Researcher: The target is a PhnB-like domain-containing protein from Bacilli, possibly just one domain of it. Its site is a patch of loops, helices and strand, faced by a 91-residue minibinder.

Target sequence: MKAIEIYMNINGRGAEAITFYEEAFNTKAEHVTTFAQGWPDCPPELEHLIMNAQFNIDGIRMQLSDNNPIFDFQIGQNMTAALIVESVEEAQELFNKLSRDAMNIKMPLQAVPWSPAYGNVTDKYGMTWQINTELS

Starting binder: SEKLREKFEEFEKKLKKVIENVEDPEMKRYLENHLKGFRHFREAVEKGDDKADLYAQGIYKFFEEYAQQSPSPESEELLRLFLEVLAEAAQ

Modelled complex:
Amino acid sequence: MKAIEIYMNINGRGAEAITFYEEAFNTKAEHVTTFAQGWPDCPPELEHLIMNAQFNIDGIRMQLSDNNPIFDFQIGQNMTAALIVESVEEAQELFNKLSRDAMNIKMPLQAVPWSPAYGNVTDKYGMTWQINTELS
Amino acid sequence: SEKLREKFEEFEKKLKKVIENVEDPEMKRYLENHLKGFRHFREAVEKGDDKADLYAQGIYKFFEEYAQQSPSPESEELLRLFLEVLAEAAQ
């Protein structure tokens, strides 16, 4: 095994989500490919959808694509991504950015018995993040 | 090669049959657009065009999702036949 990566499926807002995650993770998306590029004669209403985008976050890759709207899209609740950060300041900045227009804040960022700053948020695109501070 | 041509033709034939039998007009339109895309993909492979890899990824994404969300002997066979085209094209 070489890696386990987060691959986000977005419901038609992939281009907007790229900008959101670039800001949240302080990075730039790479290898951005649209449906127009990977689907010859793509229906015009779908041309803007994201076929693939990749992020490098401190050497960790994350990927994103849009769902084709002919297929059903659903937000699951049985998986989350845990973001492990080294400082409360980093945790606060990350939580603030990911919680903008959030679908749900299950736990606001706060001290808990195992972490000086822990939070749980489902962001505006339906991704659920656990932000966990582990002081170095 | 002869094998690759046979694989292209086998996939296209199966896709045409699926298109004829699909009831949902939007799915039929998307499948028809992918038939055109597959022909462009075939042309790109035969010419050694760099775009062939992008077309393969787009076609794979669609037919993988089709088999996942509408599992049937037909949607699963389409995905299998496309993967056989990719395997042959990689040789």

How do they meet?

Modeller: Binder helix 2 lies against target Trp39, Pro40, Pro43, Glu45 and Ile70, while helix 3 reaches target Phe35, Asp66, Phe71 and Asp72. Every structure and every gain, loss or tie here is computed, not measured. I will flag the target's residues; all others are the binder's.

Researcher: With the starting binder as the current lead, what does p.His34Asn do?

Modeller: It is predicted to destabilize the complex greatly. His34, in helix 2, rests against target Trp39, and the mutant has no reliable placement on the target. Asparagine is probably too small and polar to cover that indole ring.

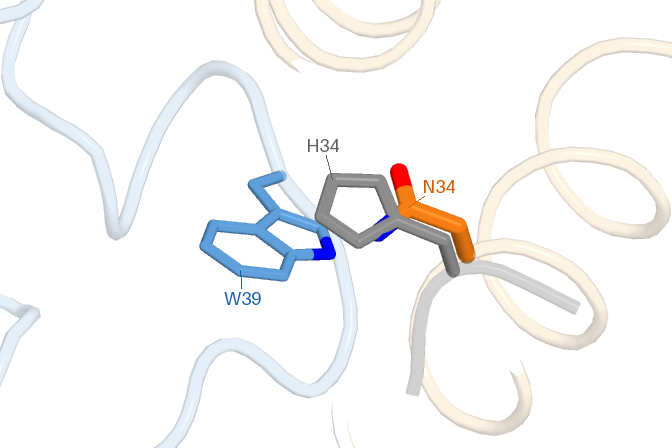
The p.His34Asn edit beside target Trp39, with the old side chain gray, the new one orange and target residues blue. The close-ups each come from a single predicted structure, whose polar contacts are dashed; a bond that most other predictions lack is treated as absent in the text.

Researcher: What about p.Arg29Tyr with p.Gln69Val?

Modeller: Strong destabilization is predicted, with no dependable pose. Arg29 in helix 2 forms a salt bridge with target Glu45, and Gln69 in helix 3 hydrogen-bonds to the backbone of target Asp72. Tyrosine lacks the charge and valine the polar side chain, so either could be responsible.

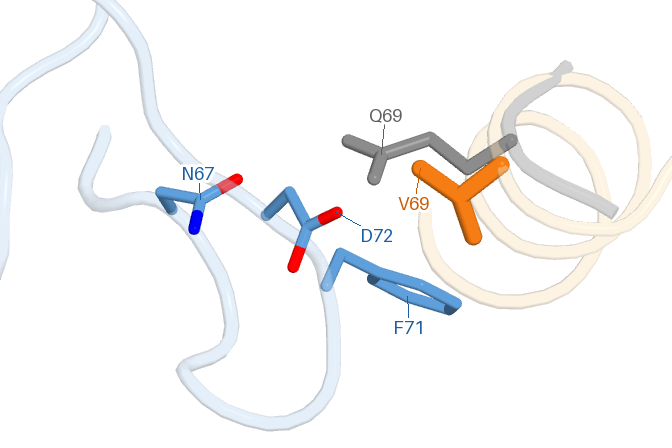
The p.Gln69Val edit near target Asn67, Phe71 and Asp72, overlaid on the earlier design's pose.

Researcher: And p.Asp24Tyr with p.Glu65Asp?

Modeller: This pair is predicted to destabilize the complex severely, leaving its arrangement uncertain. Asp24 sits in a loop without lasting target contact, whereas Glu65 in helix 3 leans on target Phe71. The shorter aspartate may fall short of that ring, though the loop edit could also matter.

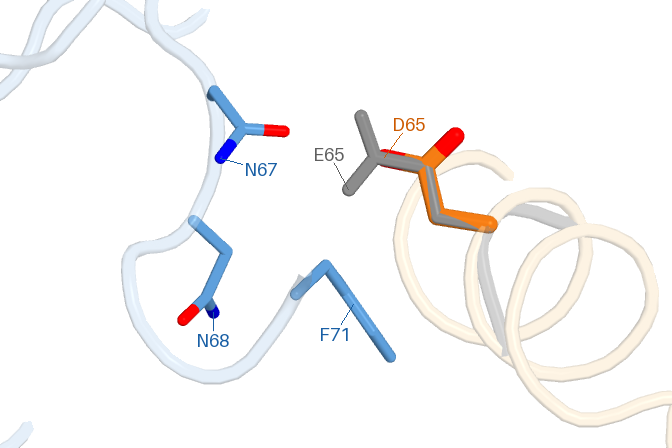
The p.Glu65Asp edit near target Asn67, Asn68 and Phe71, overlaid on the earlier design's pose.

Researcher: How does the mutant with p.Gly58Ala and p.Glu65Gln fare?

Modeller: Predicted stability is essentially unchanged, so the current lead stays. In helix 3, Ala58 presses on target Gly38 and Met51, which glycine only grazes. Gln65 keeps target Phe71 and adds a hydrogen bond to target Asn67. However, Tyr30 loses target Trp39 and Lys61 loses target Phe35, so gains and losses may cancel.

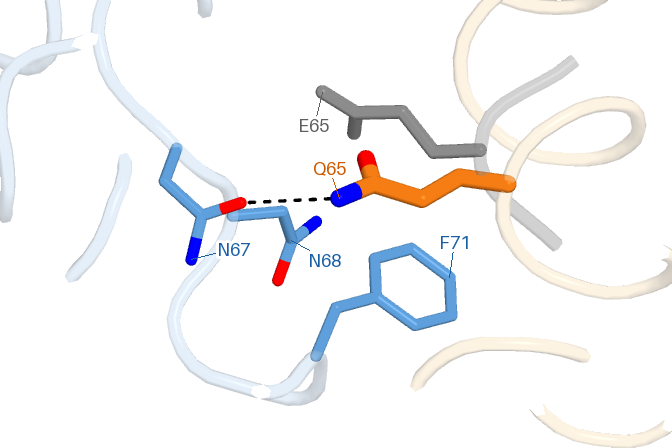
The p.Glu65Gln edit with target Asn67, Asn68 and Phe71.

Researcher: What happens with p.Gln69Lys and p.Ser70Lys?

Modeller: They are predicted to stabilize the complex, and this mutant becomes the current lead. Lys69 no longer packs against target Asp72 but preserves the hydrogen bond to its backbone and the contact with target Phe71. In the adjoining loop, Lys70 also reaches that ring, where serine has no steady partner. Lysine's long hydrocarbon stem plausibly suits an aromatic surface, although neither edit can be credited alone.

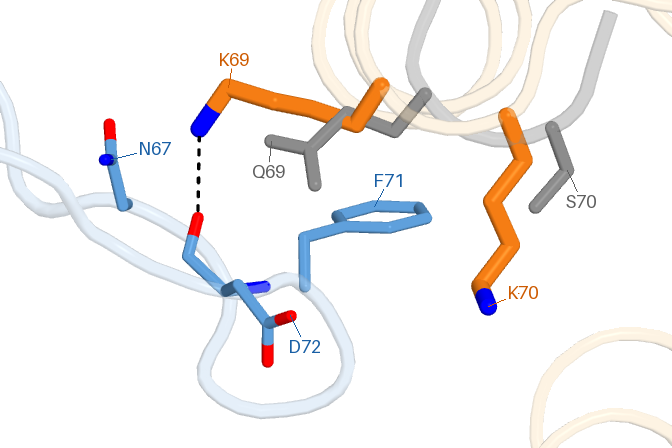
The p.Gln69Lys and p.Ser70Lys edits with target Asn67, Phe71 and Asp72.

Researcher: On that background, what about p.Val45Ala and p.Asp53Lys?

Modeller: The prediction is a less stable complex. Neither position, in helices 2 and 3 respectively, holds a target contact before or after. Nearby, Leu54 gains target Gly38 and Met51, while Gln57 loses the latter. These shifts offer no clear explanation.

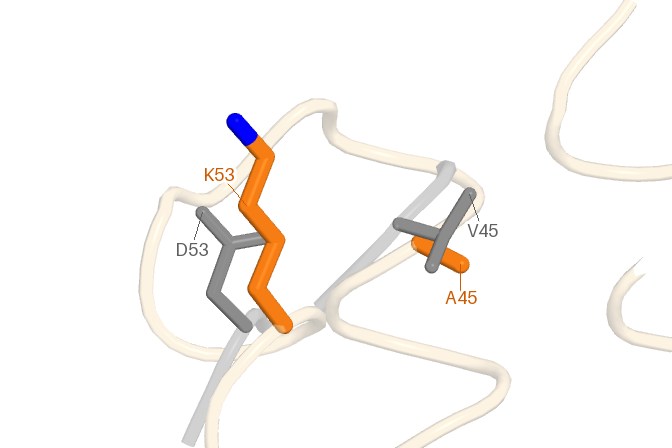
The p.Val45Ala and p.Asp53Lys edits, with no target residue close enough to draw.

Researcher: And p.His40Tyr with p.Glu65Arg?

Modeller: They are predicted to destabilize the complex sharply, and no trustworthy pose emerges. In the current lead, His40 of helix 2 touches target Pro40 and Glu65 touches target Phe71. Both replacements are bulkier, and arginine reverses a charge near Lys61 and Lys69, so crowding or repulsion is possible.

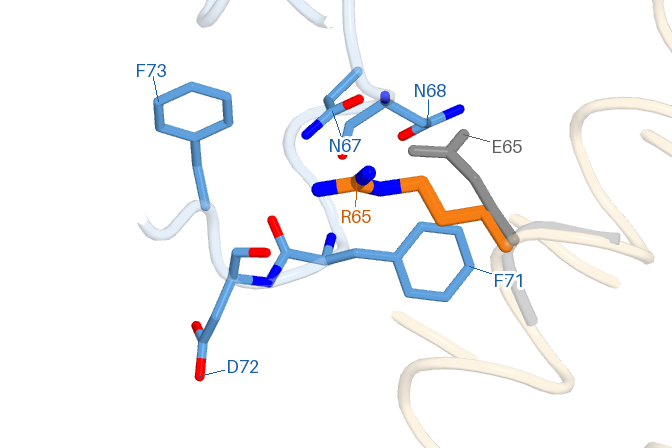
The p.Glu65Arg edit near target Asn67, Asn68, Phe71, Asp72 and Phe73, overlaid on the earlier design's pose.

Researcher: What do p.Tyr30Leu and p.Glu65Phe do together?

Modeller: A large loss of stability is predicted, without a settled pose. Tyr30 in helix 2 spans target Leu46, Asn68 and Ile70, which the shorter leucine may fail to bridge. Phenylalanine might seem a natural partner for target Phe71, but its own effect cannot be separated here.

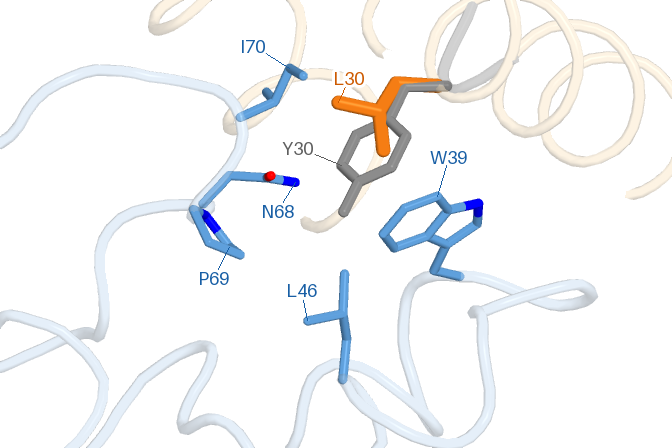
The p.Tyr30Leu edit near target Trp39, Leu46, Asn68 and Ile70, overlaid on the earlier design's pose.

Researcher: What about p.Phe38Leu alone?

Modeller: It is predicted to stabilize the complex and joins the current lead. Neither side chain at this helix 2 position steadily touches the target, and Tyr30 and Lys61 lose their contacts with target Asn68 and Met51, respectively. The contacts do not explain the gain; leucine may simply fit better within the binder.

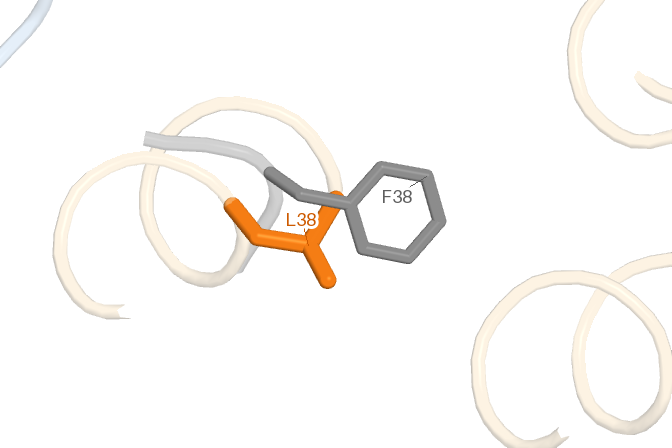
The p.Phe38Leu edit, with no target residue close enough to draw.

Researcher: How about p.Arg29Glu with p.Lys61Tyr?

Modeller: The complex is predicted to be far less stable. Glu29 gives up the salt bridge and carries the same charge as its former partner, target Glu45. In helix 3, Tyr61 meets target Met51 but forfeits lysine's packing against target Phe35 and its hydrogen bond to the backbone of target Asp66. The new contact apparently cannot make up for those losses.

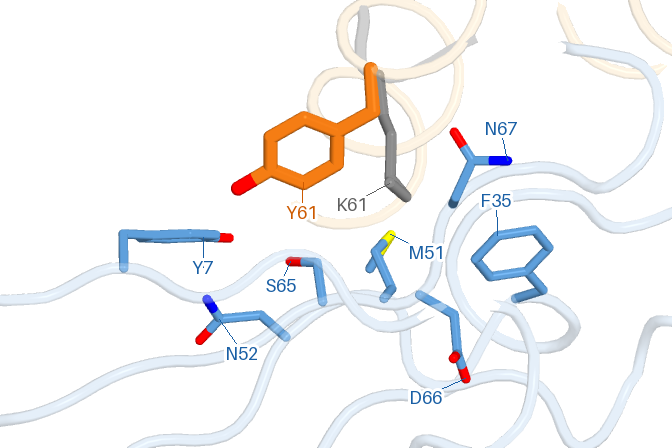
The p.Lys61Tyr edit among target residues including Phe35, Met51 and Asp66.

Researcher: And p.Glu26Asp with p.Gly58Ser?

Modeller: These are predicted to destabilize the complex greatly, and the mutant cannot be placed with confidence. Glu26 in helix 2 rests on target Ile70, close to the like-charged target Glu45. Shortening it may cost packing, while serine may crowd the spot where Gly58 skims target Gly38 and Met51.

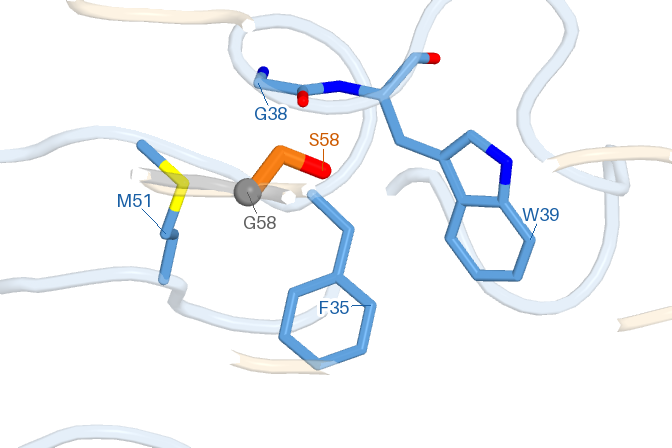
The p.Gly58Ser edit near target Phe35, Gly38, Trp39 and Met51, overlaid on the earlier design's pose.

Researcher: What does p.Gly58Ala do by itself?

Modeller: It is predicted to destabilize the complex. The added methyl group meets target Gly38, and Tyr30 gains a hydrogen bond to target Glu45, so extra contact need not mean a better fit. Glycine may let the helix sit closer. The earlier tie involving alanine includes Gln65 and a different background, either of which could mask a cost.

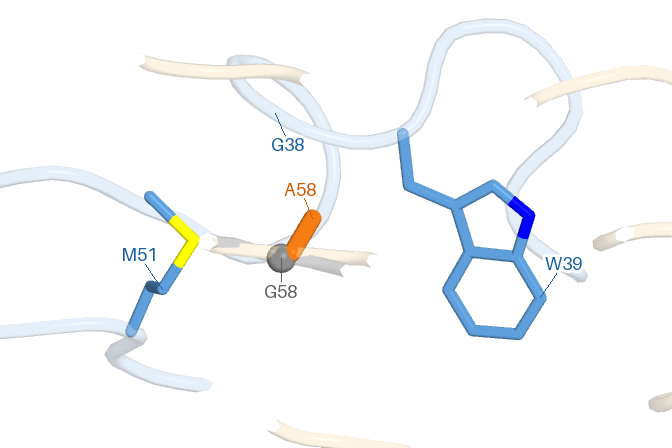
The p.Gly58Ala edit with target Gly38, Trp39 and Met51.

Researcher: What about p.Asn33Leu with p.His34Ile?

Modeller: Stabilization is predicted, and both edits enter the current lead. Position 33 in helix 2 moves from target Trp39 to target Pro43, while Ile34 stays on the tryptophan. Phe62 now reaches that ring too, and Tyr30 hydrogen-bonds to target Glu45. Nonpolar side chains seem to suit this patch, consistent with the Asn34 result, though the two edits are not isolated.

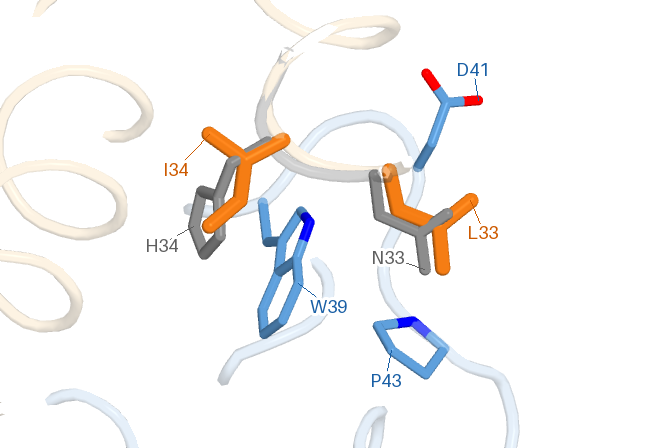
The p.Asn33Leu and p.His34Ile edits with target Trp39, Asp41 and Pro43.

Researcher: How do p.Gly37Leu and p.Lys69Arg fare?

Modeller: They are predicted to destabilize the complex. Arg69 retains lysine's contacts with target Asn67, Phe71 and Asp72. In helix 2, Leu37 gains target Trp39 but loses glycine's backbone hydrogen bond to target Asp41. Lys36 also leaves that aspartate, and His40 trades target Pro40 for a hydrogen bond to it. Leucine's bulk may disturb this loop, though arginine could contribute.

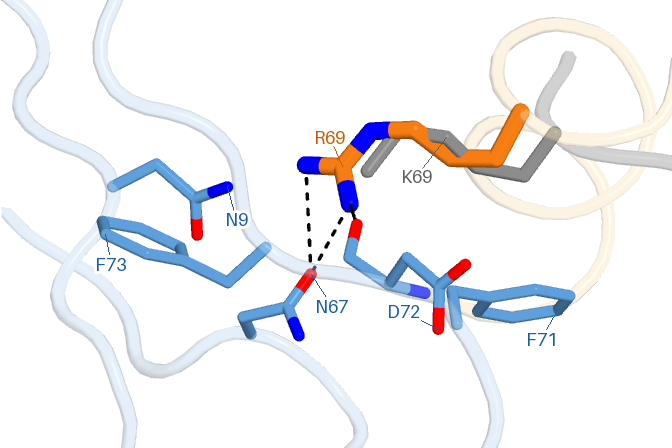
The p.Lys69Arg edit among target residues including Asn67, Phe71 and Asp72.

Researcher: And p.Phe62Asn with p.Glu65Gly?

Modeller: Heavy destabilization is predicted, with the pose unresolved. Phe62 in helix 3 bridges target Trp39 and Phe71, and Glu65 flanks the latter. Both replacements remove packing surface, and glycine may also loosen the helix.

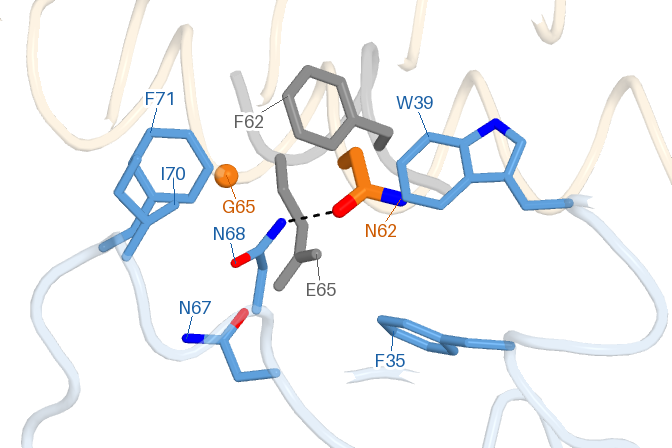
The p.Phe62Asn and p.Glu65Gly edits near target Phe35, Trp39 and Phe71, overlaid on the earlier design's pose.

Researcher: What happens with p.Ile59Tyr and p.Phe62Arg?

Modeller: This mutant is predicted to destabilize the complex strongly. In helix 3, Ile59 only brushes target Gly38, whereas Tyr59 reaches target Pro40. Arg62 keeps target Trp39 but exchanges target Phe71 for target Phe35. Despite new hydrogen bonds to target Asn68, Arg29 loses its salt bridge. A charge among aromatic rings may be costly, as may tyrosine's bulk.

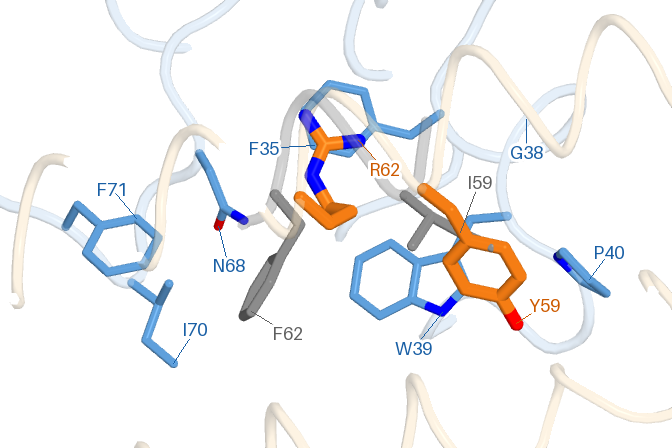
The p.Phe62Arg and p.Ile59Tyr edits among target residues including Phe35, Trp39, Pro40 and Phe71.

Researcher: What about p.Phe62Val alone?

Modeller: Predicted stability falls steeply, and no reliable pose remains. Valine is nonpolar but probably too short to span target Trp39 and Phe71 as phenylalanine does. This suggests that position 62 needs size as well as hydrophobicity.

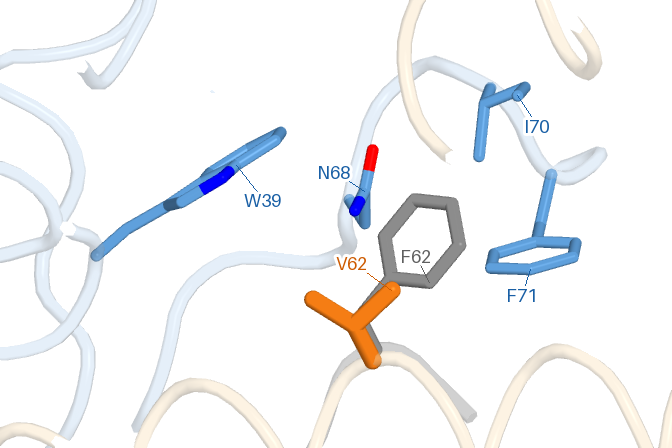
The p.Phe62Val edit near target Trp39, Asn68, Ile70 and Phe71, overlaid on the earlier design's pose.

Researcher: Which design is best overall?

Modeller: The one carrying p.Asn33Leu, p.His34Ile, p.Phe38Leu, p.Gln69Lys and p.Ser70Lys, whose complex is predicted to be far more stable than the starting one.

Final binder: SEKLREKFEEFEKKLKKVIENVEDPEMKRYLELILKGLRHFREAVEKGDDKADLYAQGIYKFFEEYAQKKPSPESEELLRLFLEVLAEAAQ

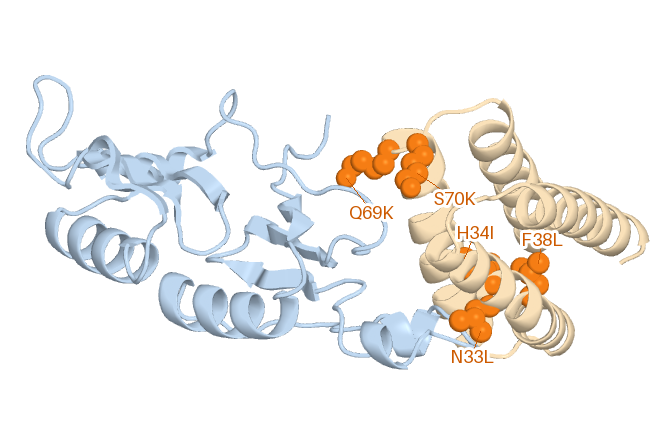
The whole final complex, with the target pale blue, the binder pale orange and side chains that differ from the start as orange spheres.

Researcher: So what does this target want from a binder?

Modeller: The predictions favor nonpolar cover for target Trp39, Pro43 and Phe71: aliphatic Leu33 and Ile34, a large aromatic ring at 62, and long side chains at 65, 69 and 70. Away from the interface, they prefer leucine to phenylalanine at 38.

On the weaker evidence of paired edits, they favor keeping the broad ring of Tyr30, a positive Arg29 opposite target Glu45, and long hydrogen-bond donors at 61 and 69 for the backbone of target Asp66 and Asp72.

They argue against a small polar residue at 34, a small or charged one at 62, and added bulk at Gly58 and perhaps Gly37, where the helices run close to the target.